# Fitting a nanobody to a DUF1330 protein

The surface covered by this nanobody combines several strands, a helix and nearby loops of a DUF1330 domain-containing protein from Pseudomonadota.

Target sequence, possibly one domain of the protein: MAAYVIGALTVHHTDWQQEYGAKMPALIQKHGGKLLARAPAGQLEGEALLHGLTVMIEFPTQAQAQAWHADPEHLPLRKLRQGGSHMDMMLVDGL

Starting nanobody: EVQLLESGGGEVQPGGSLRLSCAASGFTLRYGLDSWYRQAPGKQREWVSTIDVRDRTYYAESVKGRFTISRDNAKNTLYLQMSSLRAEDTAVYYCAKIDYYSSDGFLDIWSWGQGTLVTVKP

Structure prediction before any mutation:
């Protein structure tokens, strides 16, 4: 079953973006992931829960999404991103 | 036309305090004003502080514990309370907004104002 990582990213400075953007796509692909969306969310109804930049990544399985997040190569990239931004990230099972 | 107006700068002695304000006019921001930047003479603009849409606050290491960012979204106004000022804080201070709609793969900083000068005497 596919799994989806959904992240809401708010940014306070942009110095981290070049290195992160150069390296993270390969790490996503290493675990079979596919970036589906990278944009601000539009509010259609209810309370706004996704703020800043919304990211959506599809993985073939939940295990691969978790392996991507837990990959030791992810740690320096996560620290780089966290130096200039805040990410709220969640994992959702597909049907 | 969109304008940002920073105010509250001035000259202070080391250890002094100032409160900066930034008002936006001519527009309604989707996420509001969120950041302060500064530029000292002959140097590149540097990030100072950000408050996100959930009111979480972030500070450059050089200002942590001395500066406090706050926002009043109803007034479309951003504030920076500065205390324990040092000579190295001398700069023109700009308010800014992160542009989440940039399409080139990089998020941009959007700042249009003249800034407000803070001078901390040696």
């Amino acid at each position: 079953m596919a799994a989806y990582v959904i992240g809401a990213l708010t940014v306070h400075h942009t110095d981290w973006q070049q290195e992160y953007g150069a390296k993270m796509p390969a790490l996503i692909q290493k675990h079979g992931g596919k970036l589906l969306a990278r944009a601000p969310a539009g509010q259609l109804e209810g309370e706004a829960l996704l703020h800043g930049l919304t990211v959506m990544i599809e993985f073939p399985t939940q295990a691969q999404a978790q392996a991507w997040h837990a990959d030791p190569e992810h740690l320096p990239l996560r620290k780089l991103r966290q130096g200039g931004s805040h990410m709220d990230m969640m994992l959702v099972d597909g049907l | 036309e969109v304008q940002l107006l920073e105010s509250g700068g001035g000259e202070v002695q080391p250890g002094g305090s100032l409160r900066l304000s930034c008002a936006a006019s001519g527009f309604t921001l989707r996420y509001g004003l969120d950041s302060w930047y500064r530029q000292a003479p002959g140097k590149q603009r540097e990030w100072v502080s950000t408050i996100d849409v959930r009111d979480r606050t972030y500070y450059a290491e050089s200002v942590k514990g001395r500066f406090t960012i706050s926002r009043d979204n109803a007034k479309n106004t951003l504030y920076l309370q500065m205390s324990s000022l040092r000579a190295e804080d001398t700069a023109v201070y700009y308010c800014a907004k992160i542009d989440y709609y940039s399409s080139d793969g990089f998020l941009d900083i959007w700042s249009w104002g003249q800034g407000t000068l803070v001078t901390v005497k040696p």

All structures and binding outcomes here are a prediction model's plausible guesses, not measurements. Numbering is sequential along each chain rather than by an antibody scheme. Each variant was made from the working design, the best nanobody up to that point, by substitutions in its binding loops, CDR1 to CDR3.

## Variant 1

Changing Val53 to Ser and Tyr100 to Pro was likely a wash. The starting nanobody could not be placed reliably on the target. In the variant, Ser53 in CDR2 found no steady partner and Pro100 in CDR3 only grazed target Arg38. Neither was kept.

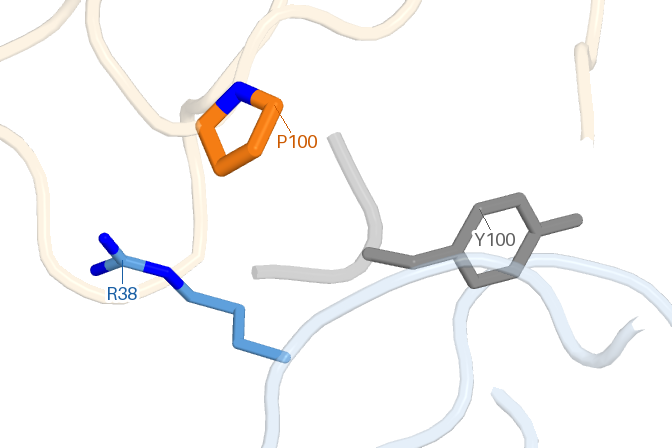
Tyr100 to Pro beside target Arg38, with the old side chain gray, the new one orange and the target blue. Only one of the repeated predictions is pictured each time, with dashes for its possible hydrogen bonds; only those that persist from model to model count as bonds in the text.

## Variant 2

With Val53 to Ser and Arg54 to Gly, the binder was predicted to outperform the working design. CDR2 now had a defined position, with Ser53 and the Gly54 backbone hydrogen bonding to target His51. Glycine's small size and flexibility may have let the backbone approach this target loop, although neither substitution was tested alone. Both were carried forward.

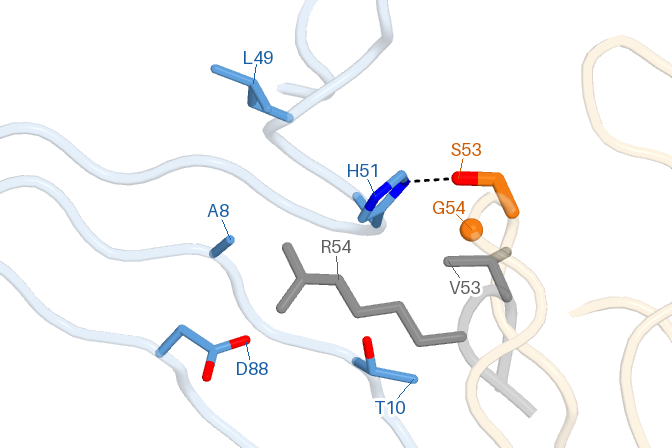
Arg54 to Gly and Val53 to Ser, with target Thr10, His51 and Asp88.

## Variant 3

Versus the working design, the combination of Arg56 to Lys, Tyr100 to Asn and Phe106 to His was predicted to bind far worse. Arg56 had formed a salt bridge with target Asp88, Tyr100 had hydrogen bonded to the target's Val11 backbone and packed nearby, and Phe106 had rested on target Gln17 and Gln18. No reliable placement remained. Lysine retained the charge, so altered bridge geometry or lost aromatic packing may have been responsible.

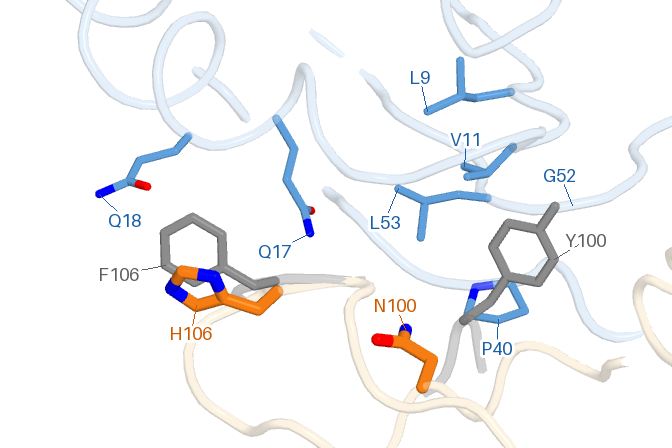
Tyr100 to Asn and Phe106 to His, with target Val11, Gln17, Gln18 and Pro40.

## Variant 4

Once Asp52 to Asn, Tyr58 to Trp and Phe106 to Trp were introduced, the modelled interaction strengthened. The binder shifted, and position 106 left target Gln17 and Gln18 for Tyr20, Gly21, Met24, Pro25 and Leu35, a largely nonpolar patch suited to tryptophan's broad ring. Asn52 hydrogen bonded to target Thr10, which aspartate had only brushed, while Trp58 kept tyrosine's packing on target Thr10, His12 and His86.

Binder Arg56 also gained a hydrogen bond to target His86, and binder Tyr100 let go of target Val11. All three substitutions were kept, with their separate contributions unknown.

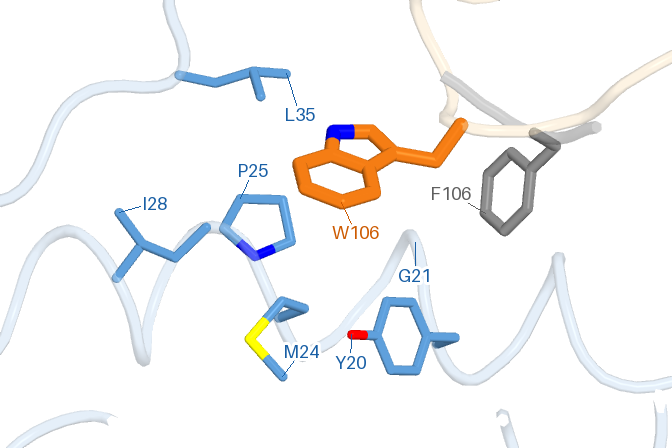
Phe106 to Trp among target Tyr20, Gly21, Met24, Pro25, Ile28 and Leu35.

## Variant 5

Asn52 to Glu was likely a large setback. Asparagine had hydrogen bonded to target Thr10, whereas the glutamate variant had no dependable binding position. Earlier designs had accommodated aspartate here, so negative charge alone seemed an incomplete explanation. Glutamate's extra length may have fitted poorly against the strand.

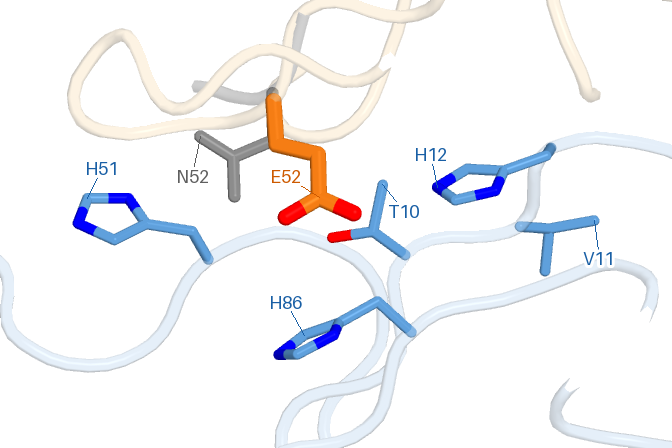
Asn52 to Glu, with target Thr10, His12, His51 and His86.

## Variant 6

With Gly105 to Glu, the binder was expected to perform like the working design. Glycine had made no consistent contact, and glutamate only skimmed target Gly21, though the binder sat differently. The new side chain apparently added little, and glycine stayed.

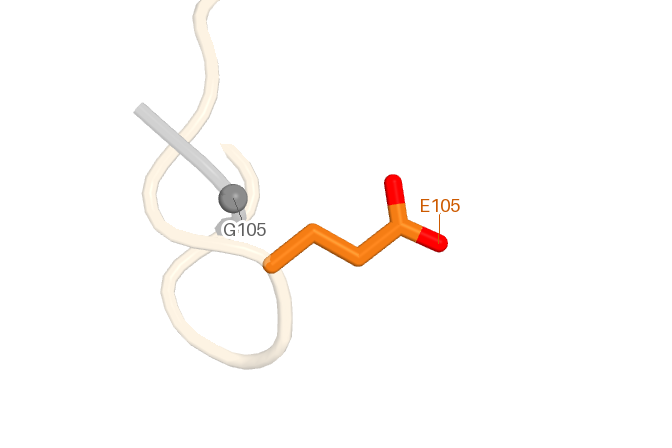
Gly105 to Glu, with no target residue near enough to draw.

## Variant 7

Against the working design, a variant with Asn52 to Gly, Ser53 to Asp and Asp108 to Ala bound far worse in the prediction. Asn52 and Ser53 had hydrogen bonded to target Thr10 and His51, respectively. Asp108 had hydrogen bonded to target Gln17 and formed a salt bridge with target Arg38. The variant's placement became uncertain, plausibly because polar anchors in CDR2 and CDR3 were disturbed together.

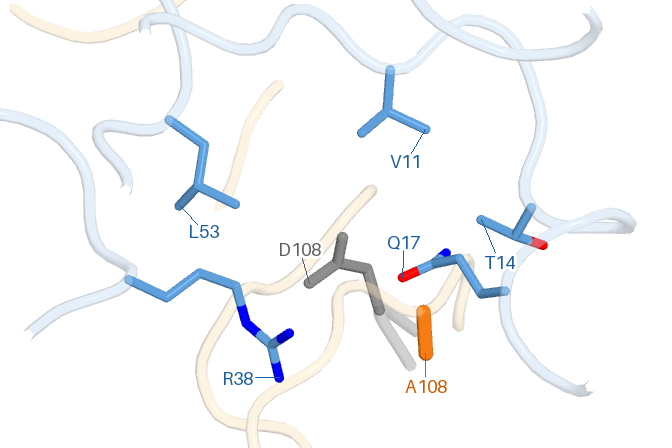
Asp108 to Ala, with target Thr14, Gln17 and Arg38.

## Variant 8

After Ser53 to His, Tyr100 to Phe and Ser103 to Asp went in, the predicted interaction weakened greatly. Ser53 had hydrogen bonded to target His51, Tyr100 had leaned on target Pro40, and Ser103 had lacked a regular partner. No convincing complex emerged. Histidine may have crowded the CDR2 contact, but the other substitutions could not be excluded.

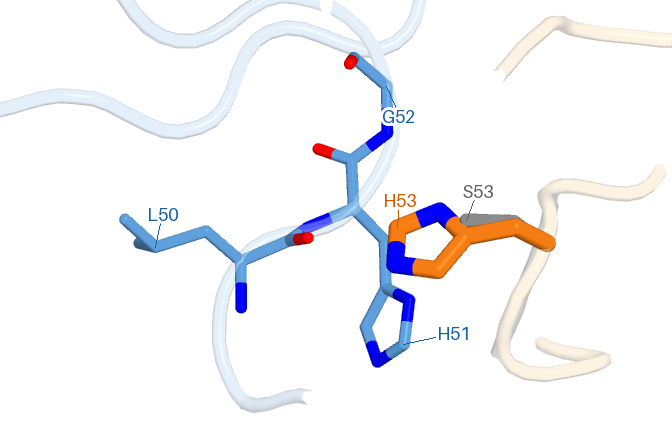
Ser53 to His beside target Leu50, His51 and Gly52.

## Variant 9

Changing Leu29 to Ile, Leu33 to Ile and Ile98 to Leu was likely an improvement. In CDR1, position 33 went from no stable contact to packing on target Thr10 and Gly52, while position 29 remained unengaged. Position 98 traded packing on target Val11 for a light touch on target Leu53.

Binder Asn52 also gained packing on target Thr10. Leucine and isoleucine differ only in branching, so the gain probably reflected a closer match of shapes. All three were carried forward.

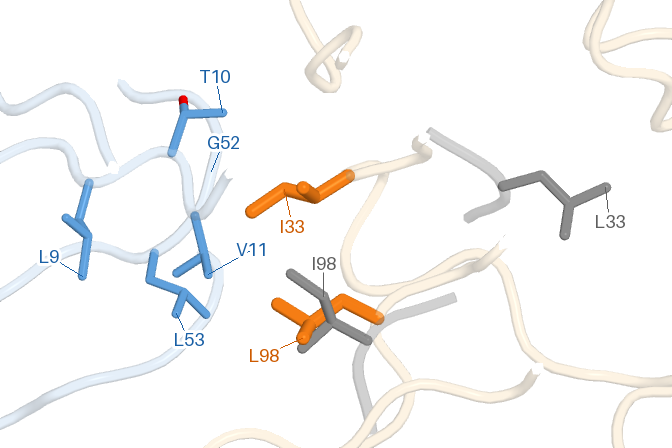
Leu33 to Ile and Ile98 to Leu, with target Thr10, Val11, Gly52 and Leu53.

## Variant 10

Carrying Gly54 to Asn, Tyr101 to Leu and Leu107 to Arg, the binder was predicted to underperform the working design. Asn54 packed against target His51 in place of glycine's backbone hydrogen bond, and that histidine bonded to binder Asn52 instead of Ser53. Position 101 went from grazing target Arg38 to packing on target Leu53, while position 107 stayed peripheral. A disturbed CDR2 fit, or Arg107's positive charge near target Arg38, may have outweighed the added packing.

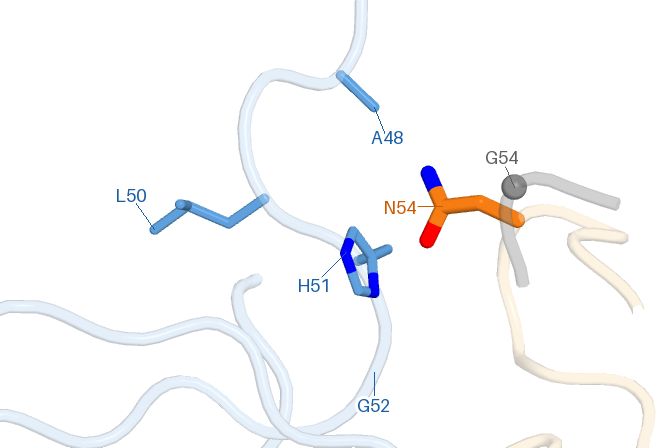
Gly54 to Asn, with target Ala48, Leu50, His51 and Gly52.

## Variant 11

Compared with the working design, Arg56 to Ser, Trp58 to Gln and Leu107 to Gln gave far worse computed binding. Arg56's links to target His86 and Asp88 disappeared, as did Trp58's packing on target His12 and His86. The binder shifted, with Ser56 hydrogen bonding to target His51, Gln58 to target Thr10, and Gln107 left without a partner. These new bonds apparently could not replace a salt bridge and a broad aromatic contact.

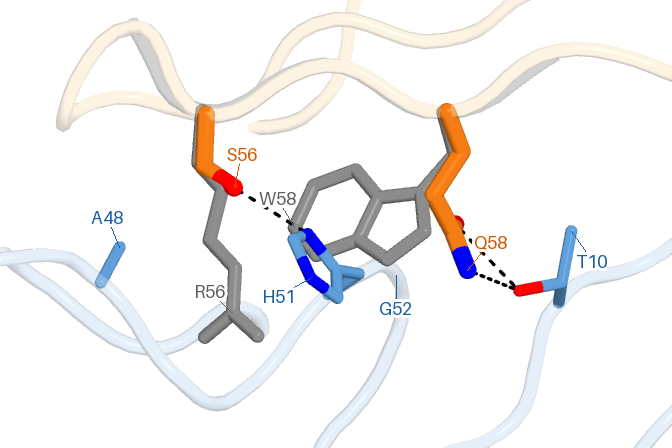
Trp58 to Gln and Arg56 to Ser, with target Thr10 and His51.

## Variant 12

Once Trp110 to Met was introduced, the predicted interaction strengthened. Tryptophan had packed against target Val11 and Thr14, whereas methionine only brushed target His12 and Thr14. The contacts did not explain the gain, though a slimmer, flexible side chain might have eased the fit of CDR3. Met110 was kept.

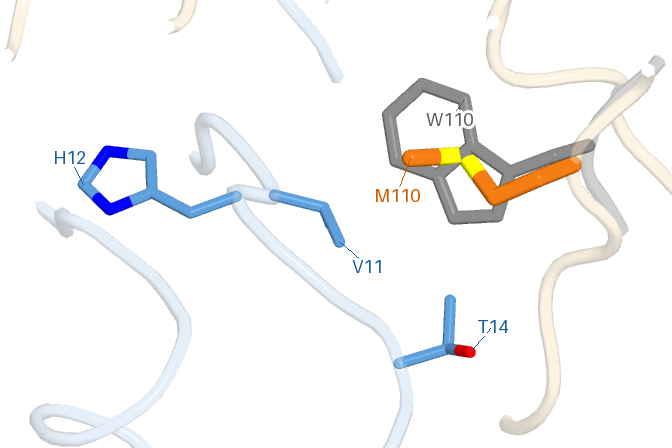
Trp110 to Met beside target Val11, His12 and Thr14.

## Variant 13

Pairing Gly54 to Phe with Tyr100 to Ile was likely a major setback. Position 54 exchanged its backbone hydrogen bond to target His51 for packing on target Pro40, Ala41 and Gly42. Position 100, by then disengaged, picked up target Pro40 and Leu53. However, binder Asn52, Ser53 and Arg56 all lost contacts, suggesting that the bulky ring displaced CDR2.

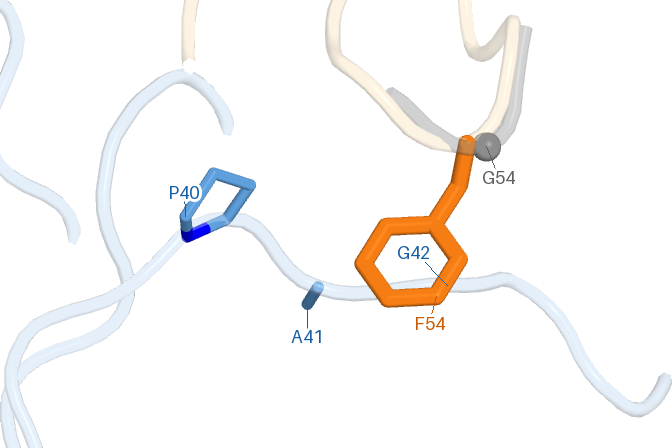
Gly54 to Phe, with target Pro40, Ala41 and Gly42.

## Variant 14

With Gly105 to Pro, the modelled binder performed about like the working design. Gly105 now made a backbone hydrogen bond to target Arg38, and proline preserved it. Binder Ser53 lost its bond to target His51 without evident cost, suggesting that this bond was dispensable here. Glycine was retained.

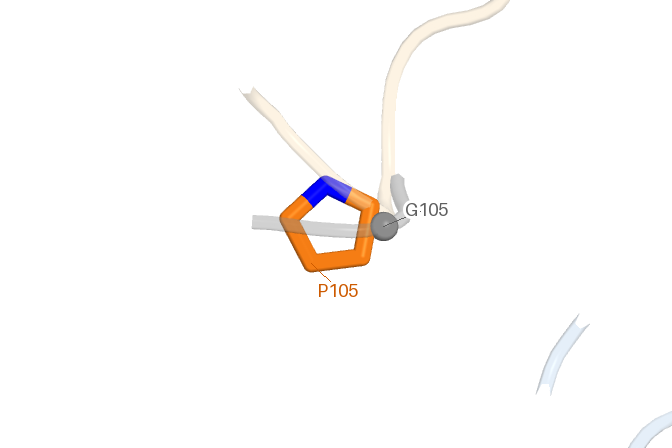
Gly105 to Pro, with no target residue within drawing distance.

## Variant 15

Versus the working design, Tyr31 to Phe, Leu107 to Ser and Asp108 to Leu gave far worse predicted binding. Leu108 packed on target Trp16, Gln17 and Arg38 and kept the backbone bond to Gln17, but lost aspartate's side-chain hydrogen bond and salt bridge. Ser107 only grazed target Gln17, where leucine had packed. Phe31 extended its packing from target Pro40 to Gly52 and Leu53, while binder Ile33 lost its contacts. Extra nonpolar contact seemingly could not offset these losses.

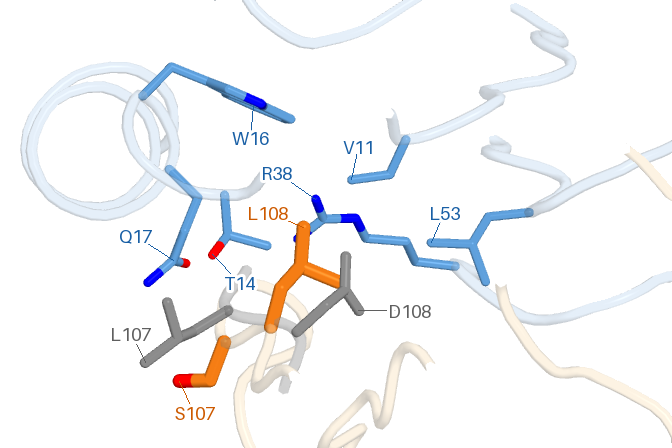
Asp108 to Leu and Leu107 to Ser, with target Trp16, Gln17 and Arg38.

## Variant 16

When Ile33 to Val, Asn52 to Leu and Gly54 to Leu were introduced, the computed interaction weakened sharply. The replaced residues had engaged target Thr10, His51 and Gly52, and without them the binder could not be positioned reliably. Leucine cannot reproduce asparagine's side-chain hydrogen bond or glycine's compactness, and valine reaches less far than isoleucine, so each may have contributed.

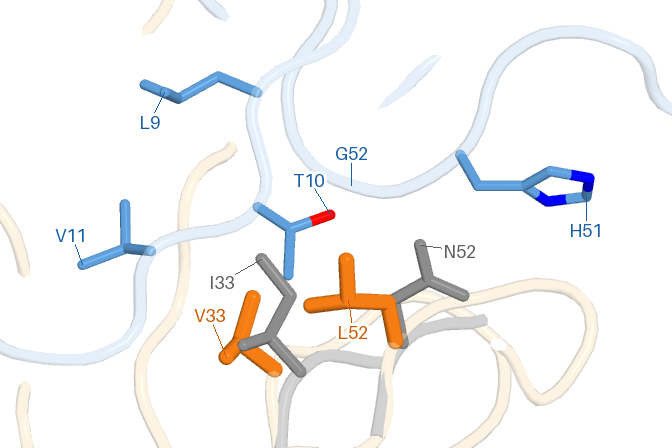
Ile33 to Val and Asn52 to Leu, with target Thr10, His51 and Gly52.

## What this target wants from a binder

The best design was variant 12, which also carried the substitutions of variants 2, 4 and 9. It was predicted to bind far better than the start, with a confidently modelled interface.

Final sequence: EVQLLESGGGEVQPGGSLRLSCAASGFTIRYGIDSWYRQAPGKQREWVSTINSGDRTWYAESVKGRFTISRDNAKNTLYLQMSSLRAEDTAVYYCAKLDYYSSDGWLDIMSWGQGTLVTVKP

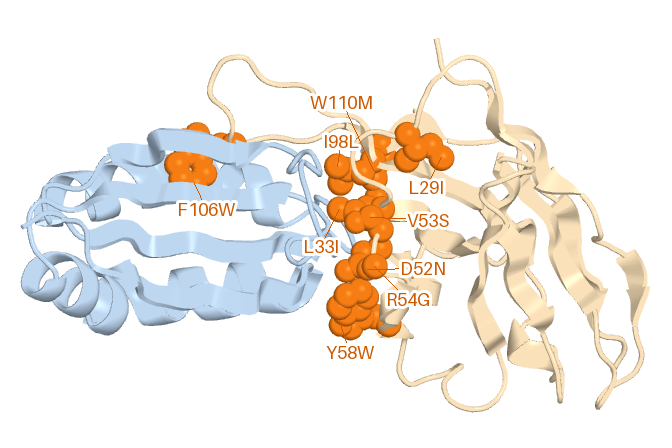
The final complex, with the target pale blue, the binder pale orange and side chains that differ from the start as orange spheres.

Along the target's strands and loops, the predictions favored a closely fitted CDR2: a short amide at binder position 52 for target Thr10, small residues at 53 and 54 beside target His51, arginine at 56 for target His86 and Asp88, and an aromatic ring at 58 over target Thr10, His12 and His86. Binder Ile33 added packing nearby, while framework Tyr37 and Trp47 met target His12 and His13.

In CDR3, they favored tryptophan at 106 against target Tyr20, Gly21, Ile28 and Leu35, aspartate at 108 for target Gln17 and Arg38, and methionine over tryptophan at 110. Position 105 tolerated both replacements tried. Only positions 52, 105 and 110 were changed alone, so the other preferences were inferred from combinations.

The predictions argued against glutamate at binder position 52, anything larger than glycine at 54, and trading the salt bridges at 56 and 108 for neutral hydrogen bonds or extra nonpolar packing.